# Substitutions in a nanobody designed against GL20777

The target is GL20777, from the pseudoobscura subgroup: MPCTILLLIQPDERLEKRTYARFQSIDDCVNRVFAIYESLLERKYPEMPVIHYDIAELFDFMDELKDIVCLVQQEGASEYVPRNKQWIKEQIFANMGRTFKKERKSWEEEA

The starting nanobody, numbered sequentially rather than by an antibody scheme: ELQLVESGGGLVQAGGSLTVSCAASGFTFSKYFMGWSRQAPGKERELVAGISKNGSPLYADTVKGRFTISRDNAKNTLYLQMNSLKPEDTAMYYCARPRLRPGSPGQAKLYWGQGTQVTVSG

The predicted pose of the binder on its target:
């Protein structure tokens, strides 16, 4: 069922840097968080090829933000329910689990 | 060489408890987020628990309050304490170190061990 999700981010102490974005699904919101961090990597390392990263690096990035919160409104509801950084990390973890595949040994042989 | 070796699985009665372990080698264990996933026959894999490098845990709703993830960075070992086990918890349990690739944020790659079987009867 569709919902409305607002993702609010304050990167540092500067209030004018606060942003928000609206989504109709939790997965779209989570994908925006991925994209924000990946944009930072591209700006930080503009001459490097695509770099794999660990989920810990994304979570460290989230911990460095002054604030990150979701407001979630279910279809038909009048209220938004606040969801904190821990909840967002849980949604990222769940998203990752739905999309990965088991790898047994292919990386050992192909490097 | 990266290796993850799960152990500690077995048969347990409903309502019982069991701890599974994962021995990690070939990487600096203390620097990485680690997790547990499970897969029952005929079912999709599901991530059940994760833990940050500083010990902050994450749980799927299906296990919250019953399972406890922990790590011992000195021993390169990841643990999952499972309490109040239900037949629905029957699955192969896998230790994982997630990796993410820019440009494909929903396409995580995980390093897996061979798994350890947990069977809950009753």

All structures and binding outcomes here come from computation, and none has been measured.

## Gly103Ile

Q: Binder Gly103 lies in the CDR3 loop, and its contacts are unknown because the starting design cannot be placed reliably on the target. What is Gly103Ile likely to do to predicted binding?

A: Likely diminish it, so the starting design remains the current lead. This candidate's placement is also uncertain, leaving no contacts to explain the loss.

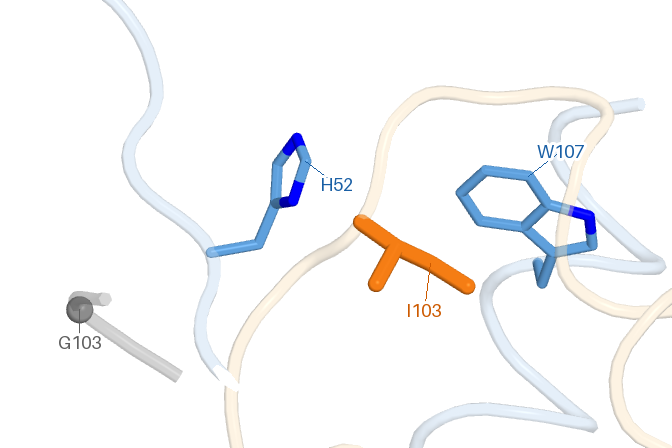
Gly103Ile near target His52 and Trp107, with the old binder laid onto the new pose, the old side chain grey, the new one orange and target residues blue. The close-ups each come from a single predicted structure, whose polar contacts are dashed; only those that persist from model to model count as bonds in the text.

## Gly103Ala

Q: Alanine adds just a methyl group to the same glycine. What is the net effect on binding when the current lead is altered to give Gly103Ala?

A: A predicted net loss, again without a dependable pose, so glycine stays. Since small and large side chains both fare worse, the loop may need the backbone freedom that glycine allows.

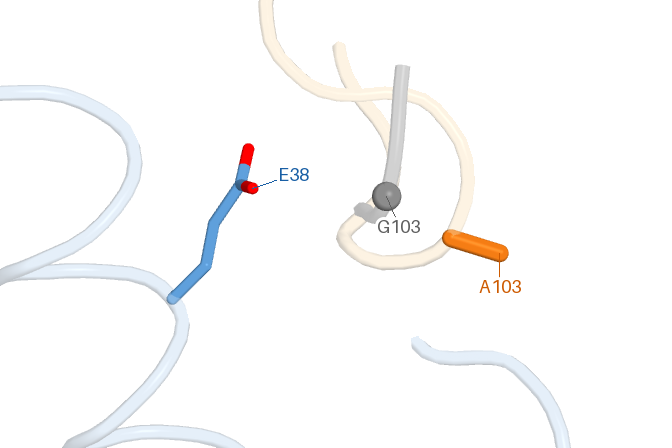
Gly103Ala with target Glu38.

## Leu110Tyr

Q: Binder Leu110, further along CDR3, likewise has no assignable contacts. Is the Leu110Tyr candidate worse at binding than the current lead?

A: No, it is predicted to be better, and it becomes the current lead. The binder now takes a defined position, with its Tyr110 against target Met96 and Phe100. A broad aromatic ring probably covers this hydrophobic stretch of helix better than leucine can.

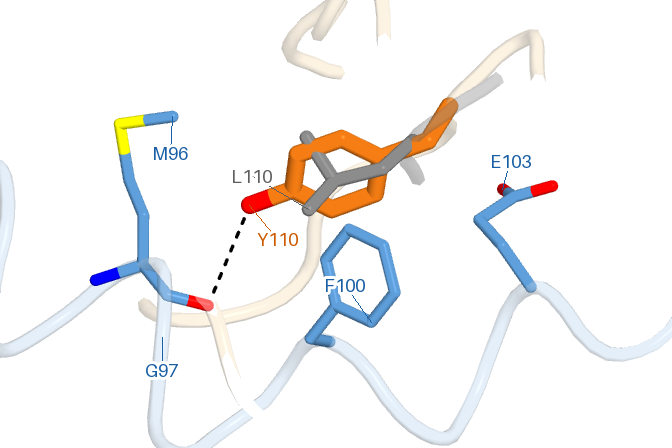
Leu110Tyr with target Met96, Gly97, Phe100 and Glu103.

## Leu100Trp

Q: In CDR3, binder Leu100 nestles against target Phe34, Tyr53 and Ile55, and shares a backbone-to-backbone hydrogen bond with that tyrosine. Does Leu100Trp favour or disfavour binding?

A: It strongly disfavours predicted binding and is dropped. The complex no longer has a reliable arrangement. Tryptophan is also hydrophobic, but its rigid double ring is probably too bulky for the space leucine occupies.

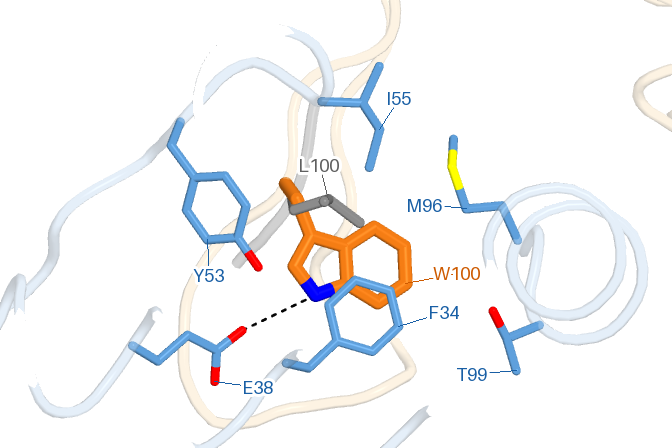
Leu100Trp with target Phe34, Glu38, Tyr53, Ile55, Met96 and Thr99.

## Leu100Gly

Q: Leu100Gly removes the binder side chain that meets target Phe34, Tyr53 and Ile55. What is it likely to do to predicted binding?

A: Likely diminish it greatly, so leucine is kept. Glycine could still form a backbone hydrogen bond, yet the pose becomes uncertain. Together with the tryptophan result, this suggests a hydrophobic site that needs filling but has limited room.

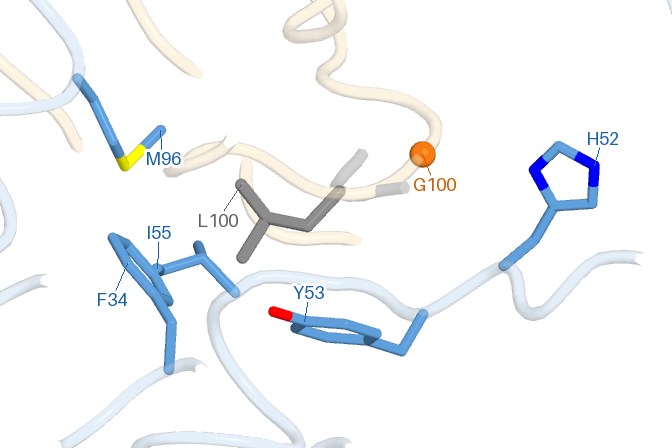
Leu100Gly with target Phe34, His52, Tyr53, Ile55 and Met96.

## Gly50Phe

Q: Binder Gly50, in CDR2, only grazes target Phe93. What is the net effect on binding when the current lead takes on Gly50Phe?

A: A computed net loss, and the current lead stands. The candidate has no trustworthy placement. A faint contact need not mean spare room, and the added ring may crowd either the target or neighbouring binder residues.

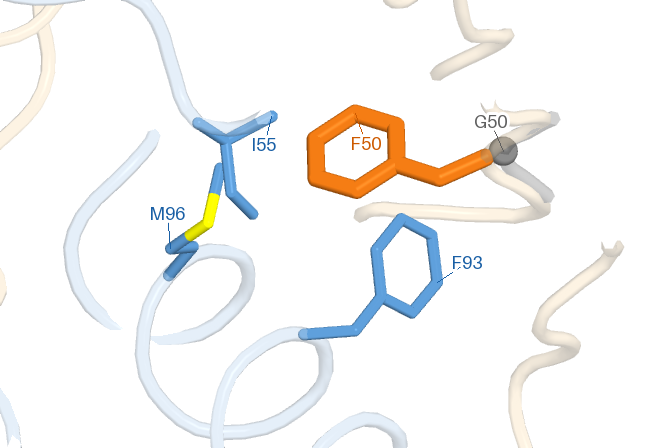
Gly50Phe laid onto the earlier design's pose, with target Ile55, Phe93 and Met96.

## Phe33Val

Q: In CDR1, binder Phe33 rests against target Ile55, Phe59 and Phe93. Is the Phe33Val candidate worse at binding than the current lead?

A: Yes, it is predicted to be far worse, and it is set aside. No clear pose remains. Valine keeps the hydrophobic character but is probably too short to bridge these helical residues as the ring does.

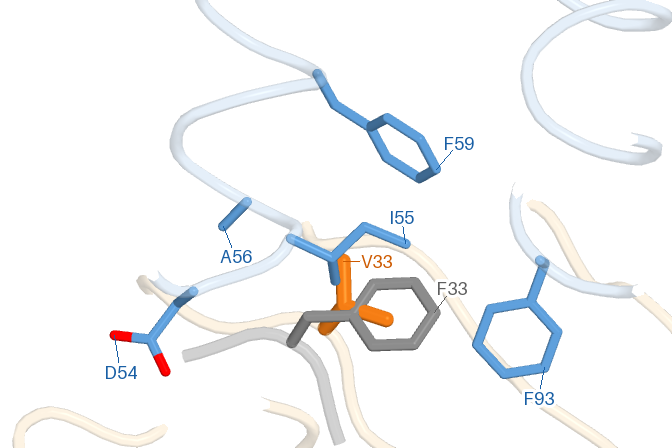
Phe33Val with target Asp54, Ile55, Ala56, Phe59 and Phe93.

## Gly50Ala

Q: Gly50Ala places a methyl group where binder Gly50 brushes target Phe93. Does this favour or disfavour binding?

A: It heavily disfavours modelled binding and leaves the pose unresolved, so Gly50 stays. Alanine costs even more than phenylalanine, so size alone does not explain the losses. The position may depend on glycine's backbone geometry or on having no side chain at all.

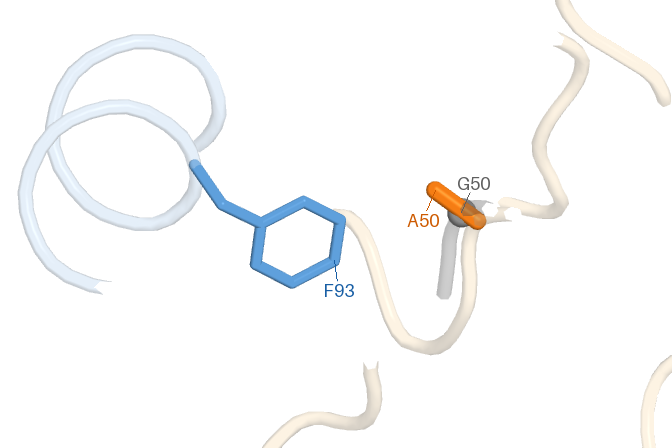
Gly50Ala with target Phe93.

## Phe33Tyr

Q: Phe33Tyr adds a hydroxyl to the binder ring that contacts target Ile55, Phe59 and Phe93. What is it likely to do to predicted binding?

A: Likely diminish it sharply, so phenylalanine remains. The binder cannot be positioned with confidence. The substitution looks conservative, but it may push a polar group into a snug, oily site with no hydrogen-bond partner.

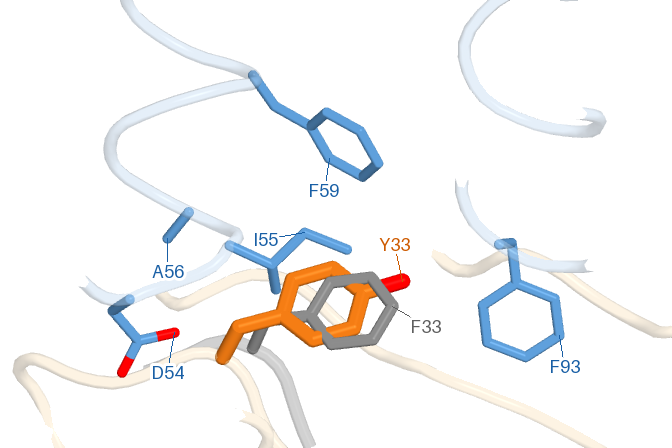
Phe33Tyr with target Asp54, Ile55, Ala56, Phe59 and Phe93.

## Pro98Val

Q: Binder Pro98, early in CDR3, lies against target Met96. What is the net effect on binding when the current lead is altered to give Pro98Val?

A: Essentially no net effect is predicted, and the current lead keeps proline. Valine meets the same methionine, which suggests that compact, nonpolar bulk matters more here than proline's constraint on the backbone.

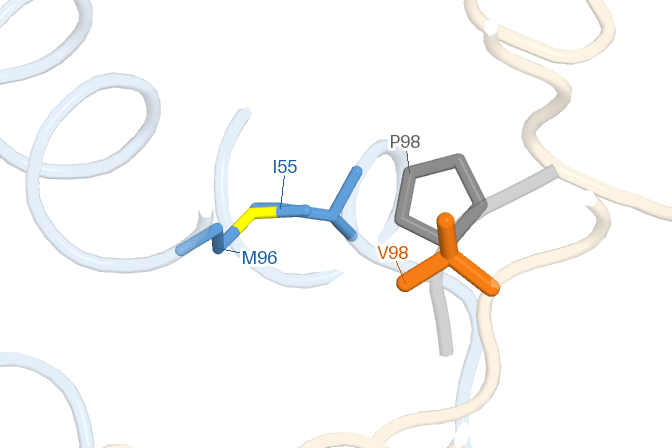
Pro98Val with target Ile55 and Met96.

## Pro98Arg

Q: Pro98Arg exchanges that same proline, beside target Met96, for a long, positively charged residue. Is this candidate worse at binding than the current lead?

A: Yes, far worse in the prediction, and it is not carried forward. Its placement is unreliable. A site that accepts proline and valine plausibly has neither room for arginine nor a way to compensate for burying its charge.

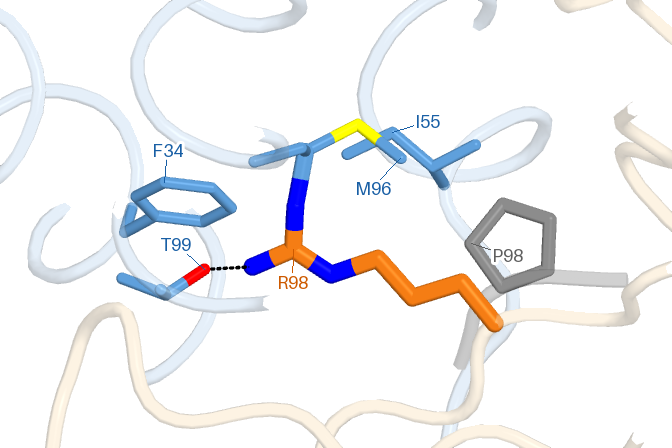
Pro98Arg with target Phe34, Ile55, Met96 and Thr99.

## Phe33Met

Q: Phe33Met replaces the binder's ring against target Ile55, Phe59 and Phe93 with a flexible hydrophobic chain. Does it favour or disfavour binding?

A: It is computed to disfavour binding strongly, and Phe33 is retained. The pose is again in doubt. With valine, tyrosine and methionine all faring much worse, the patch appears to want a flat, wholly nonpolar ring.

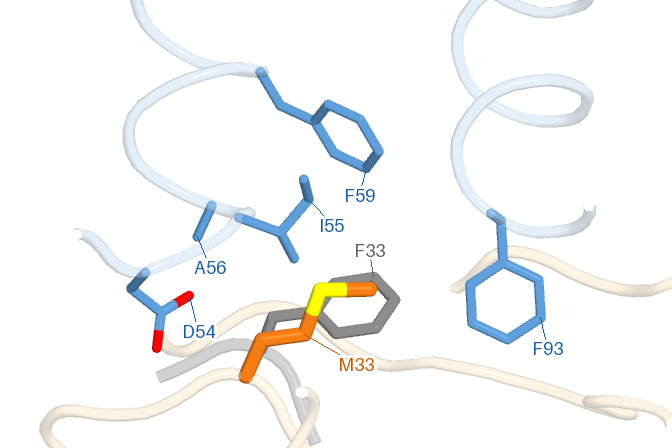
Phe33Met with target Asp54, Ile55, Ala56, Phe59 and Phe93.

## Pro105His

Q: Binder Pro105, in CDR3, makes only glancing contact with target Asn31. What is Pro105His likely to do to predicted binding?

A: Likely enhance it greatly, and this candidate, which also carries Tyr110, becomes the current lead. Binder His105 now packs against target Asn31. Its longer, polar side chain may suit the amide on that helix better, though no hydrogen bond is seen. Removing proline may also let the loop settle differently.

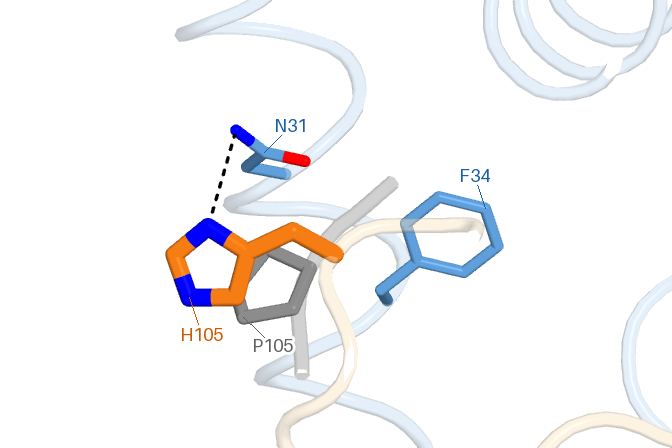
Pro105His with target Asn31 and Phe34.

## Arg101Pro

Q: In CDR3, binder Arg101 lightly touches target Glu38, Ile51, His52 and Tyr53. What is the net effect on binding when Arg101Pro is introduced into the current lead?

A: A large predicted net loss, so arginine stays. The new proline sits against target His52, but binder Pro102 loses its packing with target Glu38 and Tyr53, as does binder His105 with target Asn31. Proline probably reshapes the backbone and pulls these neighbours out of place.

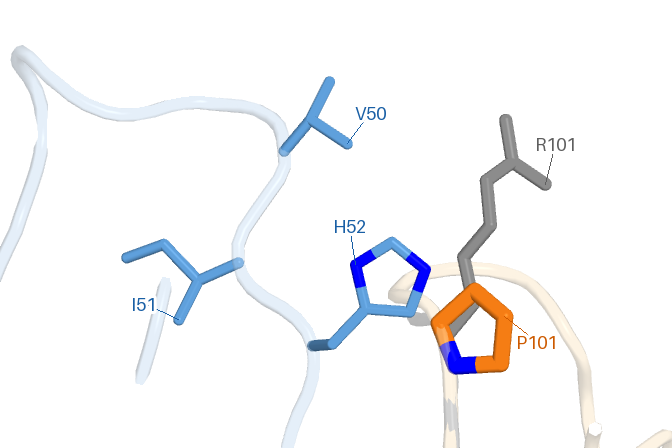
Arg101Pro with target Val50, Ile51 and His52.

## Lys109Phe

Q: Binder Lys109, also in CDR3, just reaches target His52. Is the Lys109Phe candidate worse at binding than the current lead?

A: Yes, it is expected to be worse, and lysine is kept. The phenylalanine leans on target Lys101, while binder Arg99 gains packing with target Tyr53 and Asp54 and a salt bridge to the latter. These added contacts do not explain the loss, a reminder that a busier interface need not be a better one.

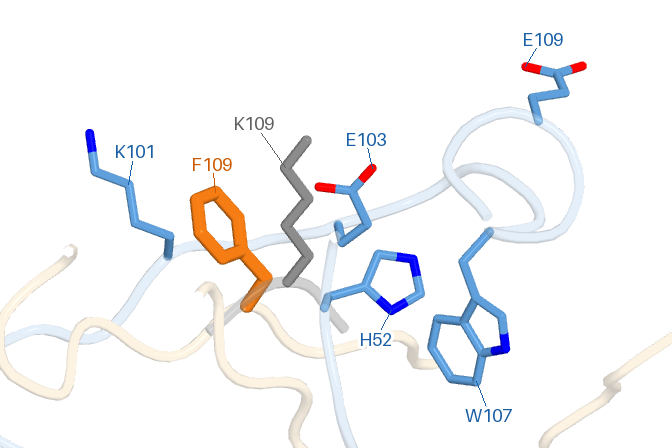
Lys109Phe with target His52, Lys101, Glu103, Trp107 and Glu109.

## Ser52Asn

Q: Binder Ser52, in CDR2, has no consistent contact with the target. Does Ser52Asn favour or disfavour binding?

A: It favours predicted binding, and the candidate becomes the current lead. Binder Asn52 fits against target Ala56 and Phe59. The slightly longer side chain probably closes a gap to this helix that serine cannot span.

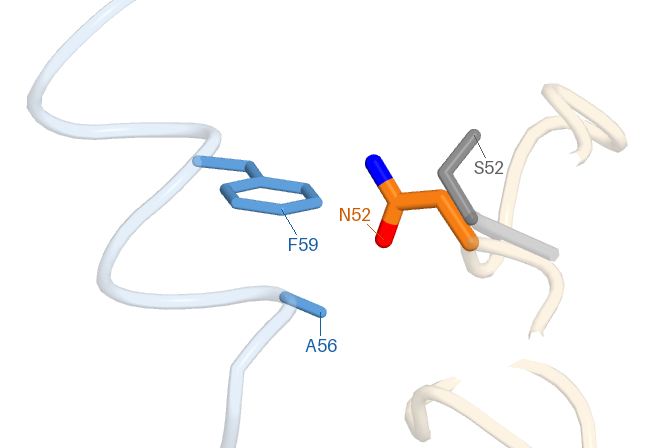
Ser52Asn with target Ala56 and Phe59.

## The resulting design and the target's preferences

The best design overall combines Ser52Asn, Pro105His and Leu110Tyr: ELQLVESGGGLVQAGGSLTVSCAASGFTFSKYFMGWSRQAPGKERELVAGINKNGSPLYADTVKGRFTISRDNAKNTLYLQMNSLKPEDTAMYYCARPRLRPGSHGQAKYYWGQGTQVTVSG

It is predicted to bind far better than the starting nanobody, and its interface is modelled with confidence.

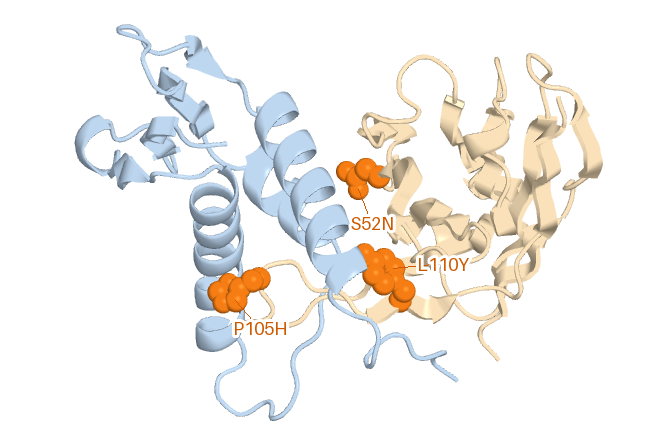
The whole final complex, with the target pale blue, the binder pale orange and the side chains that differ from the start as orange spheres.

The predictions favour a binder that covers the target's hydrophobic helical surfaces with closely fitting side chains. That means phenylalanine at binder position 33, against target Ile55, Phe59 and Phe93, and leucine at position 100, against target Tyr53 and Ile55, with a backbone hydrogen bond to that tyrosine. Binder position 98 suits a compact nonpolar residue, proline or valine, beside target Met96. Position 110 prefers tyrosine to leucine, and in the final complex it joins binder framework residues Arg45, Leu47 and Trp112 around target Phe100.

Around this core, the predictions favour polar side chains long enough to reach the surface: binder Asn52 for target Ala56 and Phe59, and binder His105 for target Asn31. The final model also has a salt bridge from binder Lys53 to target Asp60, although no substitution tests its value.

The predictions also favour keeping binder Gly50 and Gly103, the latter of which ends up hydrogen bonding through its backbone to target Glu38. The binder changes they argue against are proline at 101, arginine at 98, phenylalanine at 109, a much larger or smaller residue at 100, and even a close substitute for phenylalanine at 33.